Target, a DKNYY family protein from an unclassified Flavobacterium (possibly a single domain): MKYITILVFLFGLNMFAQDSIVMKQSKSVMFSNWYVFYADSTFKHYFQTDDGQMWFGVGNYEDKGRKRILKFKDPDLNFKWIVKAHYESNFERILTRKKSRFKSKDYYHTSRRKFVYFEPVKKQ

Starting minibinder: SVSEEDIKKVLEEIEEILSALGEYTPEKAESVLNFVIEYAKENGKTAEEAFEELFKSGSLFSYILLN

In silico complex, binder last:
Amino acid sequence: MKYITILVFLFGLNMFAQDSIVMKQSKSVMFSNWYVFYADSTFKHYFQTDDGQMWFGVGNYEDKGRKRILKFKDPDLNFKWIVKAHYESNFERILTRKKSRFKSKDYYHTSRRKFVYFEPVKKQ
Amino acid sequence: SVSEEDIKKVLEEIEEILSALGEYTPEKAESVLNFVIEYAKENGKTAEEAFEELFKSGSLFSYILLN
């Protein structure tokens, strides 16, 4: 019984542990900008404008103090309705943890401010 | 009105999107399809028009990522 209880507990921990954290750019009315961070240090990035154009990115992240360093890879995608990510000269992005949020440079020029913020969004 | 042929076409698009995002299950595909159909009924649109509007607005991806 102890070993079954331990196995059920371990499976329960895995089932209740979030395997991803969804972060959305705040104040994003005319666009959507999302990061999804996984426990295995991979991430996905989604940016979509209101005309339907979508950029999709994948890669790995590394935490150094309050900084999360994102190293993008070219996604191997063949979507008829998703515009492949445009090649950016900057393959690396840096997010800075500010409490529950990430502070980021405005890579897509979505705001008049120099920095934008990403907030966690609860999954259902 | 929502036609059966339009529903089939939209379901194929949903399945392709979900598979590409690593989010595909039959249950998720049905949930997303129902979201599109309800939007179509509420707004007097075809299923294809509803899908396109939800896709372009970002509401489709919000639904997929959060549900």
């Amino acid at each position: 019984m102890k070993y079954i209880t331990i196995l059920v507990f371990l499976f329960g921990l895995n089932m209740f542990a979030q395997d991803s954290i969804v972060m959305k750019q705040s104040k994003s009315v005319m666009f959507s900008n999302w990061y999804v961070f996984y426990a295995d240090s991979t991430f996905k990035h989604y940016f979509q404008t209101d005309d339907g154009q979508m950029w999709f990115g994948v890669g790995n992240y590394e935490d150094k103090g309050r900084k999360r360093i994102l190293k993008f890879k070219d996604p191997d995608l063949n979507f008829k309705w998703i515009v492949k990510a445009h090649y950016e000269s900057n393959f690396e992005r840096i997010l800075t943890r500010k409490k529950s949020r990430f502070k980021s440079k405005d890579y897509y020029h979505t705001s008049r401010r120099k920095f934008v913020y990403f907030e966690p969004v609860k999954k259902q | 009105s929502v036609s059966e042929e339009d529903i089939k076409k939209v379901l194929e698009e949903i399945e392709e999107i979900l598979s590409a995002l690593g989010e595909y299950t039959p249950e998720k595909a049905e949930s997303v399809l129902n979201f599109v159909i309800e939007y179509a009924k509420e707004n007097g649109k075809t299923a294809e028009e509803a899908f396109e509007e939800l896709f372009k607005s970002g509401s489709l991806f919000s639904y997929i990522l959060l549900n």

All structures and effects described here were predicted by computation, and no binding was measured.

## Step 1: Position 55

With lysine in place of the binder's Phe55, in helix 3, binding was expected to be weaker than that of the starting design, the first template. The substitution exchanged an aromatic ring for a flexible, charged chain. Neither design could be placed reliably on the target, so contacts offered no explanation, and the template stayed.

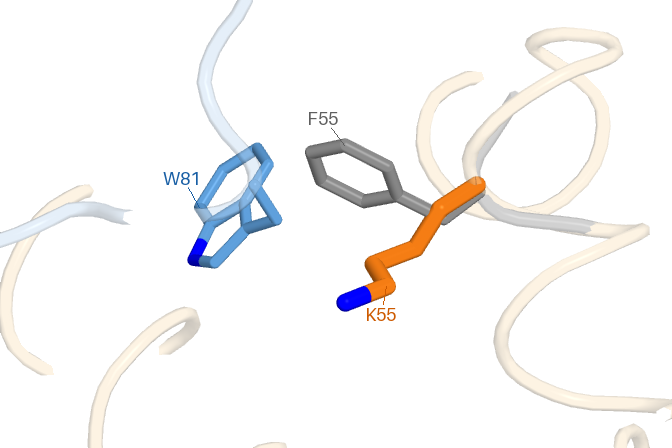
Lysine in place of Phe55 near target Trp81, with the old binder laid onto the new pose, the old side chain gray, the new one orange and target residues blue. In every panel, a dashed line is a polar contact in that particular model; the text goes by what most predictions agree on, which may be fewer bonds.

## Step 2: Position 17

Leucine in place of Ile17, in the binder's helix 1, made predicted binding much stronger. The previously uncertain complex now took a defined arrangement, with Leu17 against Phe79 in a target loop. Leucine branches farther from the backbone than isoleucine and generally suits helices better, so either shape or helix stability may have helped. This variant became the template.

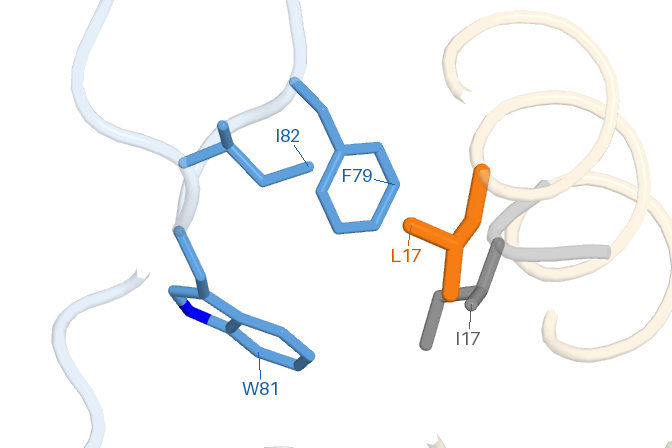
Leucine in place of Ile17, with target Phe79, Trp81 and Ile82.

## Step 3: Position 65

With isoleucine introduced in place of Leu65, in the binder's helix 4, the computed affinity rose. Leucine had rested on Trp34 and Tyr46 of the target's strands; isoleucine kept both and reached Val22 as well. The backbone of binder Gly58 also gained a hydrogen bond to target Gln48. The repositioned branch probably fitted this hydrophobic surface more fully, and Ile65 was carried forward.

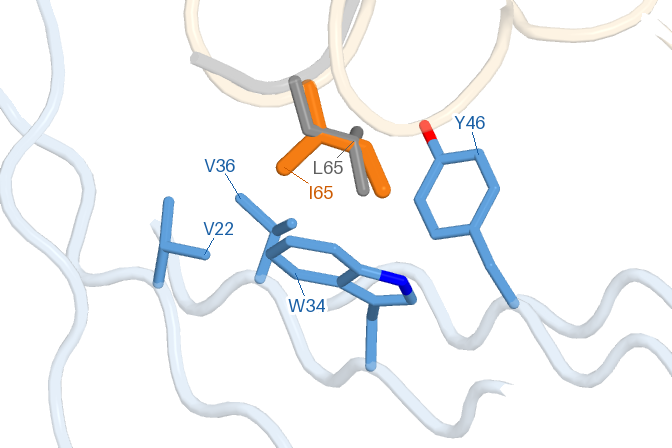
Isoleucine in place of Leu65, with target Val22, Trp34, Val36 and Tyr46.

## Step 4: Position 55

Relative to the template, valine in place of Phe55 gave a poorer predicted binder. The phenylalanine ring had touched target Met54, Phe79, Trp81 and Ile82, of which valine retained only Trp81, although the backbone hydrogen bond to target Gln48 survived. Binder Glu48 lost its salt bridge to target Lys80, and binder Gly58 its hydrogen bond. Valine was apparently too short to span the patch, and Phe55 stayed.

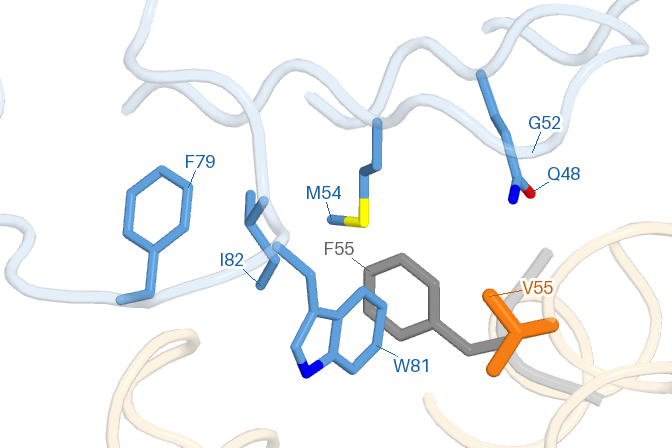
Valine in place of Phe55, with target Gln48, Met54, Phe79, Trp81 and Ile82.

## Step 5: Positions 56 and 65

The modelled complex with serine in place of Lys56 and methionine in place of Ile65 was much looser than the template's. In the binder's helix 3, lysine had lain against target Gly52 and Trp81, whereas serine only grazed Gly52 and its neighbors. Methionine kept target Tyr46 but traded Val22 and Trp34 for Val36. The binder's Glu48 salt bridge and Gly58 hydrogen bond also disappeared. Either substitution could have done the damage, and neither was kept.

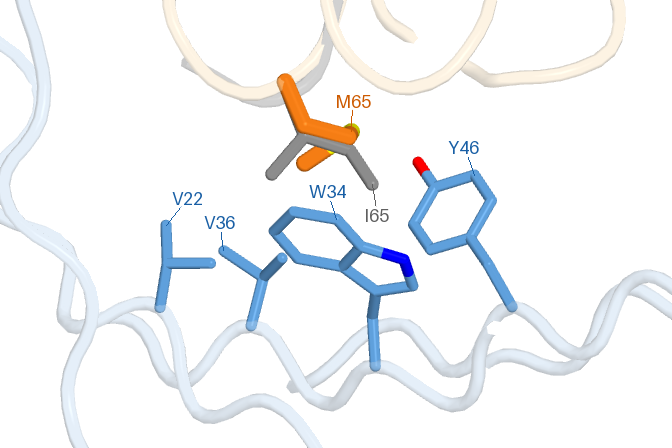
Methionine in place of Ile65, with target Val22, Trp34, Val36 and Tyr46.

## Step 6: Positions 48 and 62

For aspartate in place of Glu48 together with valine in place of Ser62, predicted binding moved sharply downward. The shorter acid, in the binder's helix 3, lost the salt bridge to target Lys80. Valine, in helix 4, only brushed target Trp34, as serine had. Binder Phe55 also lost target Met54, binder Lys56 lost Trp81, and the Gly58 hydrogen bond went. This step could not apportion the loss, and the template was unchanged.

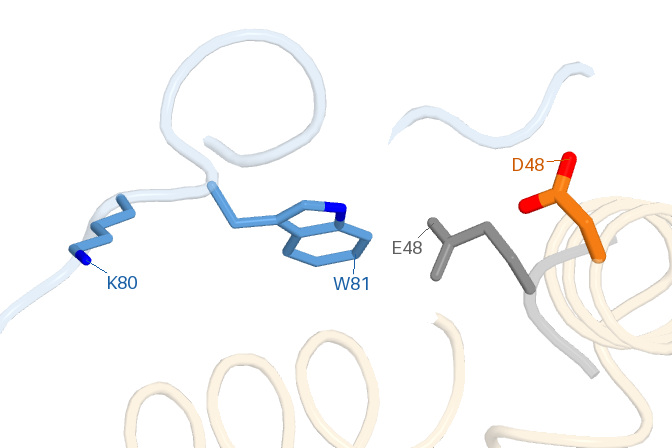
Aspartate in place of Glu48, with target Lys80 and Trp81.

## Step 7: Positions 13 and 62

With arginine in place of Glu13 and leucine in place of Ser62, binding was expected to be far weaker than the template's. Glu13, in the binder's helix 1, had formed a salt bridge with target Lys80, while Ser62 had scarcely met target Trp34. The variant had no dependable placement. Charge reversal beside Lys80 was a plausible cause, but so was added bulk at position 62. Both substitutions were dropped.

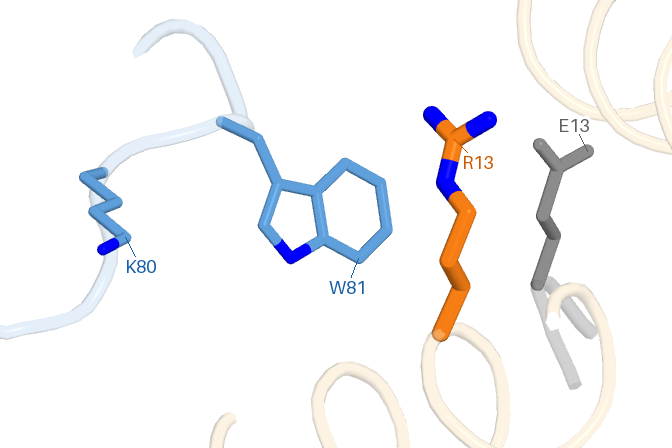
Arginine in place of Glu13, with target Lys80 and Trp81.

## Step 8: Position 17

On this prediction, alanine in place of Leu17 made binding much weaker. Alanine still touched target Phe79, while binder Leu21 gained target Ile82 and binder Phe55 lost Met54. These shifts hardly accounted for so large a drop. Because alanine favors helices, the result suggested that leucine's hydrophobic bulk mattered beyond any helix preference. Leu17 remained.

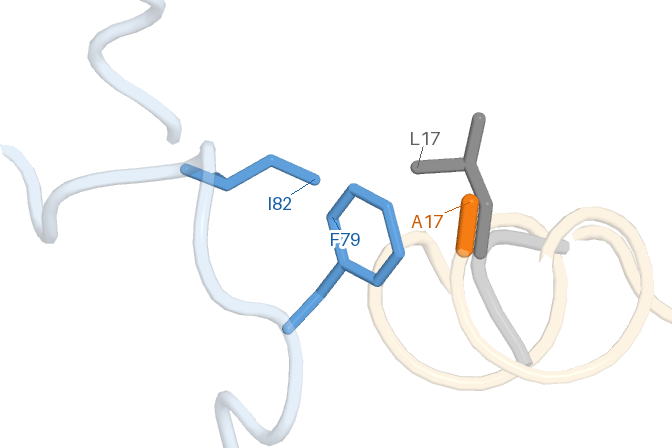
Alanine in place of Leu17, with target Phe79 and Ile82.

## Step 9: Position 55

With tyrosine introduced in place of Phe55, the computed affinity held roughly steady. The ring kept target Phe79 and Trp81, giving up packing with Met54 and Ile82, while the side chain gained hydrogen bonds to the backbone of Trp81 and Ile82. Binder Ser62 settled against target Trp34, but binder Lys56 lost Gly52 and Trp81. Gains and losses seemed to cancel, and the template kept phenylalanine.

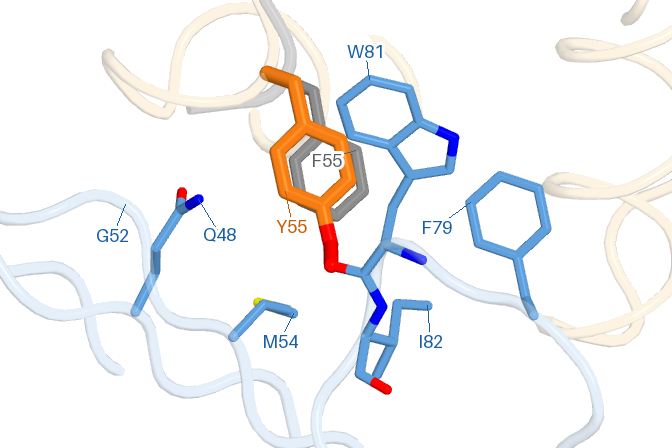
Tyrosine in place of Phe55, with target Met54, Phe79, Trp81 and Ile82.

## Step 10: Position 61

Compared with the template, tyrosine in place of Phe61 produced a far poorer predicted binder. Phe61, in the binder's helix 4, had sat against Tyr46, Gln48 and Met54 on the target's strands. With one hydroxyl added, the binder could no longer be positioned with confidence. The site may have lacked room or a hydrogen-bonding partner for that group, and the substitution was discarded.

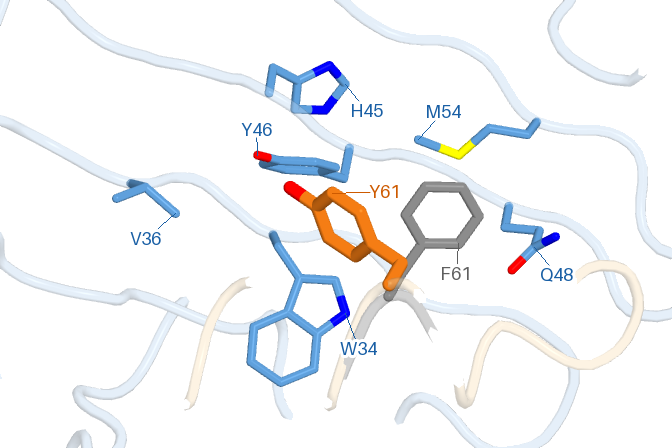
Tyrosine in place of Phe61, with the variant laid onto the earlier design's pose beside target Tyr46, Gln48 and Met54.

## Step 11: Position 17

The complex bearing proline in place of Leu17 was predicted to be much looser. Where leucine had met target Phe79, the proline variant had no reliable arrangement at all. Proline lacks the backbone NH needed for helical hydrogen bonding, so it probably distorted the binder's helix 1 as well as removing leucine's reach. The template was retained.

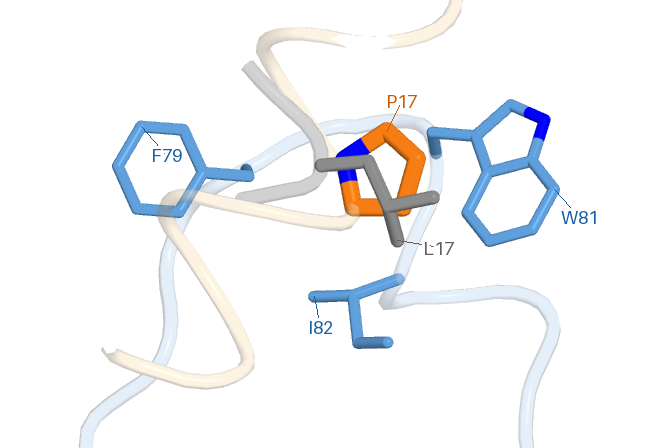
Proline in place of Leu17, with target Phe79, Trp81 and Ile82.

## Step 12: Positions 21 and 61

For isoleucine in place of Leu21 together with methionine in place of Phe61, the direction of predicted binding was upward. At the end of the binder's helix 1, isoleucine preserved leucine's contacts with target Tyr46 and Phe56 and its backbone hydrogen bond to Lys44. Methionine kept target Tyr46 and Met54 but lost Gln48, and binder Phe55 lost Met54, Phe79 and Ile82. The contacts therefore did not explain the gain, and neither substitution could be credited alone. Both entered the template.

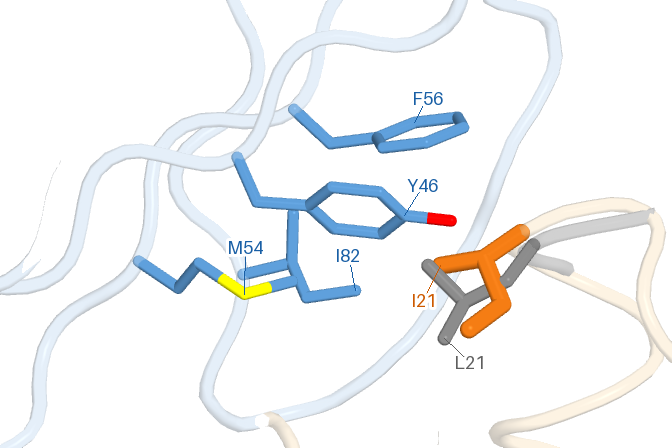
Isoleucine in place of Leu21, with target Tyr46, Met54, Phe56 and Ile82.

## Step 13: Position 21

For the variant with tyrosine in place of Ile21, binding was expected to be much weaker than the new template's. Tyrosine kept isoleucine's contacts with target Lys44, Tyr46 and Phe56 and added Ile82, while binder Lys56 lost Trp81. That exchange did not explain the large drop, though the bulky ring may have crowded the site. Ile21 stayed.

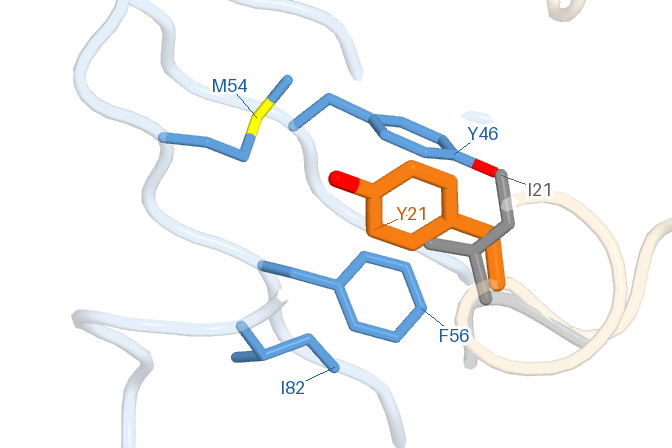
Tyrosine in place of Ile21, with target Tyr46, Met54, Phe56 and Ile82.

## Step 14: Position 66

Isoleucine in place of Leu66, in the binder's helix 4, made predicted binding essentially no different. Both side chains lay against target Trp34 and Val121, with a main-chain hydrogen bond to Gln124. Isoleucine also touched Lys123 and Gln124, but these contacts with the end of the target chain apparently added little. The template kept leucine.

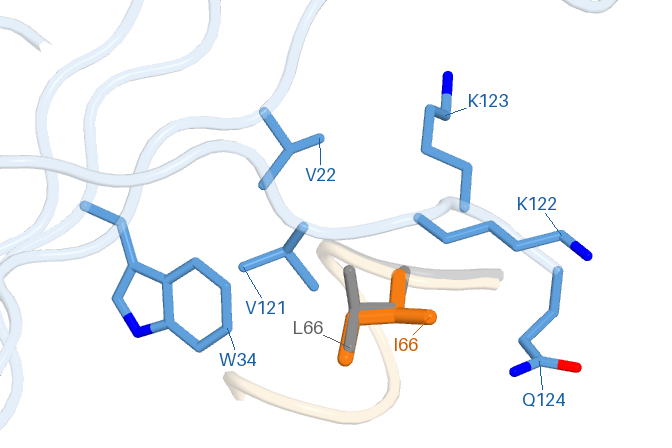
Isoleucine in place of Leu66, with target Trp34, Val121, Lys123 and Gln124.

## Step 15: Position 21

With methionine introduced in place of Ile21, the computed affinity fell steeply. Methionine held target Tyr46 but lost Phe56 and the backbone hydrogen bond to Lys44. Binder Glu23 lost its hydrogen bond to target Tyr38, and binder Phe51 and Glu52 lost Phe79 and Trp81, respectively. A compact, branched side chain may have seated the binder better than a long, flexible one, and Ile21 was retained.

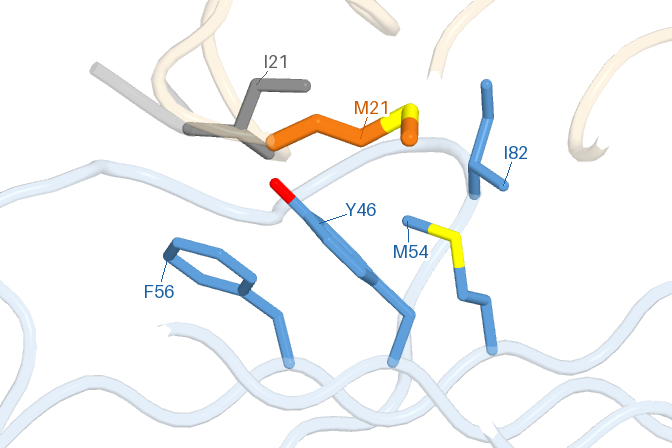
Methionine in place of Ile21, with target Tyr46, Met54, Phe56 and Ile82.

## Step 16: Positions 55 and 61

Relative to the template, threonine in place of Phe55 with isoleucine in place of Met61 gave a poorer predicted binder. Threonine kept the backbone hydrogen bond to target Gln48 but lost Trp81, whereas isoleucine matched methionine's contacts with target Tyr46 and Met54. Binder Ser62 gained Trp34, but binder Glu13, Phe51 and Glu52 lost Lys80, Phe79 and Trp81, respectively. Removing the ring was a plausible cause, echoing valine at position 55, though it was not isolated. Neither substitution was kept.

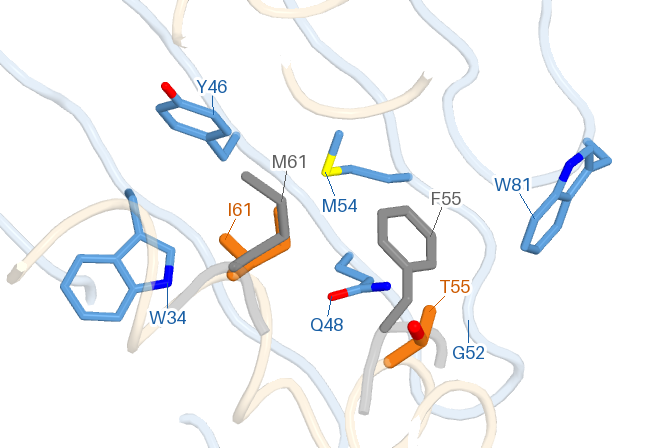
Threonine in place of Phe55 and isoleucine in place of Met61, with target Tyr46, Gln48, Met54 and Trp81.

## Step 17: Position 48

The modelled complex with aspartate in place of Glu48 was about as tight as the template's. The shorter side chain again lost the salt bridge to target Lys80, which thus appeared dispensable here. This cast suspicion on valine at binder position 62, or on the combination, in step 6, although that step used an earlier template. Glu48 stayed.

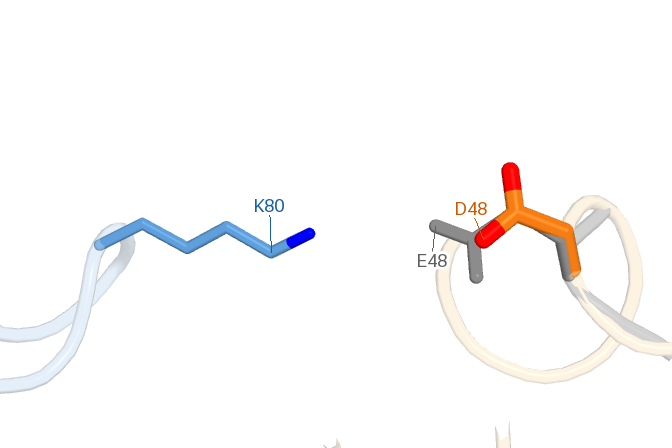
Aspartate in place of Glu48, with target Lys80.

## Step 18: Positions 20 and 65

For serine in place of Ala20 together with valine in place of Ile65, predicted binding moved downward. In the binder's helix 1, alanine had only skimmed target Phe56 and the Leu77 to Phe79 stretch; serine contacted Leu77 and hydrogen-bonded to the backbone of Asn78. Valine kept isoleucine's partners, target Val22, Trp34 and Tyr46, and binder Phe55 regained Met54. The contacts did not explain the decline. Burying a polar group or shrinking a hydrophobic one could have contributed, and neither substitution was adopted.

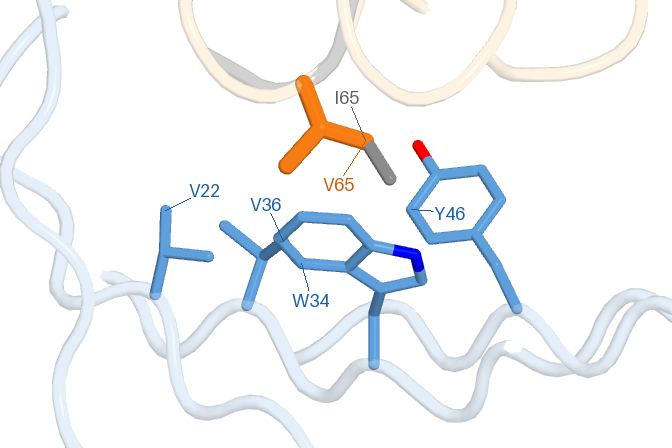
Valine in place of Ile65, with target Val22, Trp34, Val36 and Tyr46.

## The final design

The best design came from step 12 and carried Leu17, Ile21, Met61 and Ile65. Its interface was confidently modelled, and its predicted binding was far stronger than that of the starting design.

Final sequence: SVSEEDIKKVLEEIEELLSAIGEYTPEKAESVLNFVIEYAKENGKTAEEAFEELFKSGSLMSYIILN

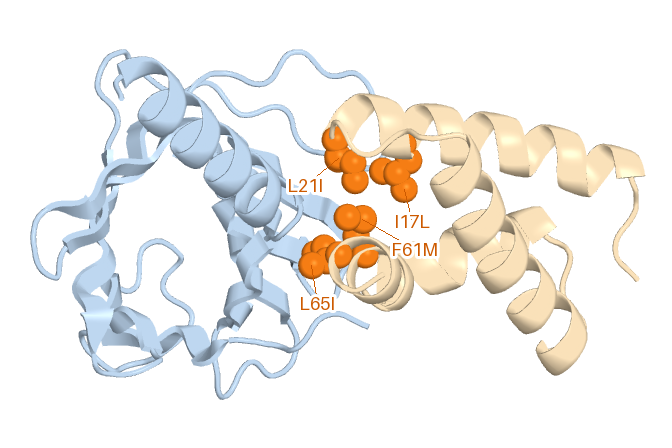
The whole final complex, with the target pale blue, the binder pale orange and side chains that differ from the start as orange spheres.

## What the target wants

The predictions favored well-fitted hydrophobic side chains on two target surfaces. At the loop bearing Phe79 and Trp81, they favored leucine at binder position 17 and an aromatic ring, phenylalanine or tyrosine, at 55, with binder Phe51, Glu52 and Lys56 alongside. On the strands, they favored binder Ile65 against target Val22, Trp34 and Tyr46. They also favored the binder pair Ile21 and Met61, which shared target Tyr46 and met Phe56 and Met54, respectively. Binder position 66 accepted leucine or isoleucine.

Polar contacts bordered these surfaces, including binder Glu13 with target Lys80 and binder Glu23 with target Tyr38 and Lys44. Their individual worth was not established, while the salt bridge from binder Glu48 appeared expendable.

In the binder, the predictions disfavored isoleucine, alanine or proline at 17, tyrosine or methionine at 21, lysine or valine at 55, and tyrosine at 61. Reversing the charge at 13, enlarging Ser62, shortening Lys56, and replacing Ala20 or Ile65 were suspect too, but only on the evidence of paired substitutions. Overall, the predictions favored side chains of the appropriate size and branching over those that merely touched more of the target.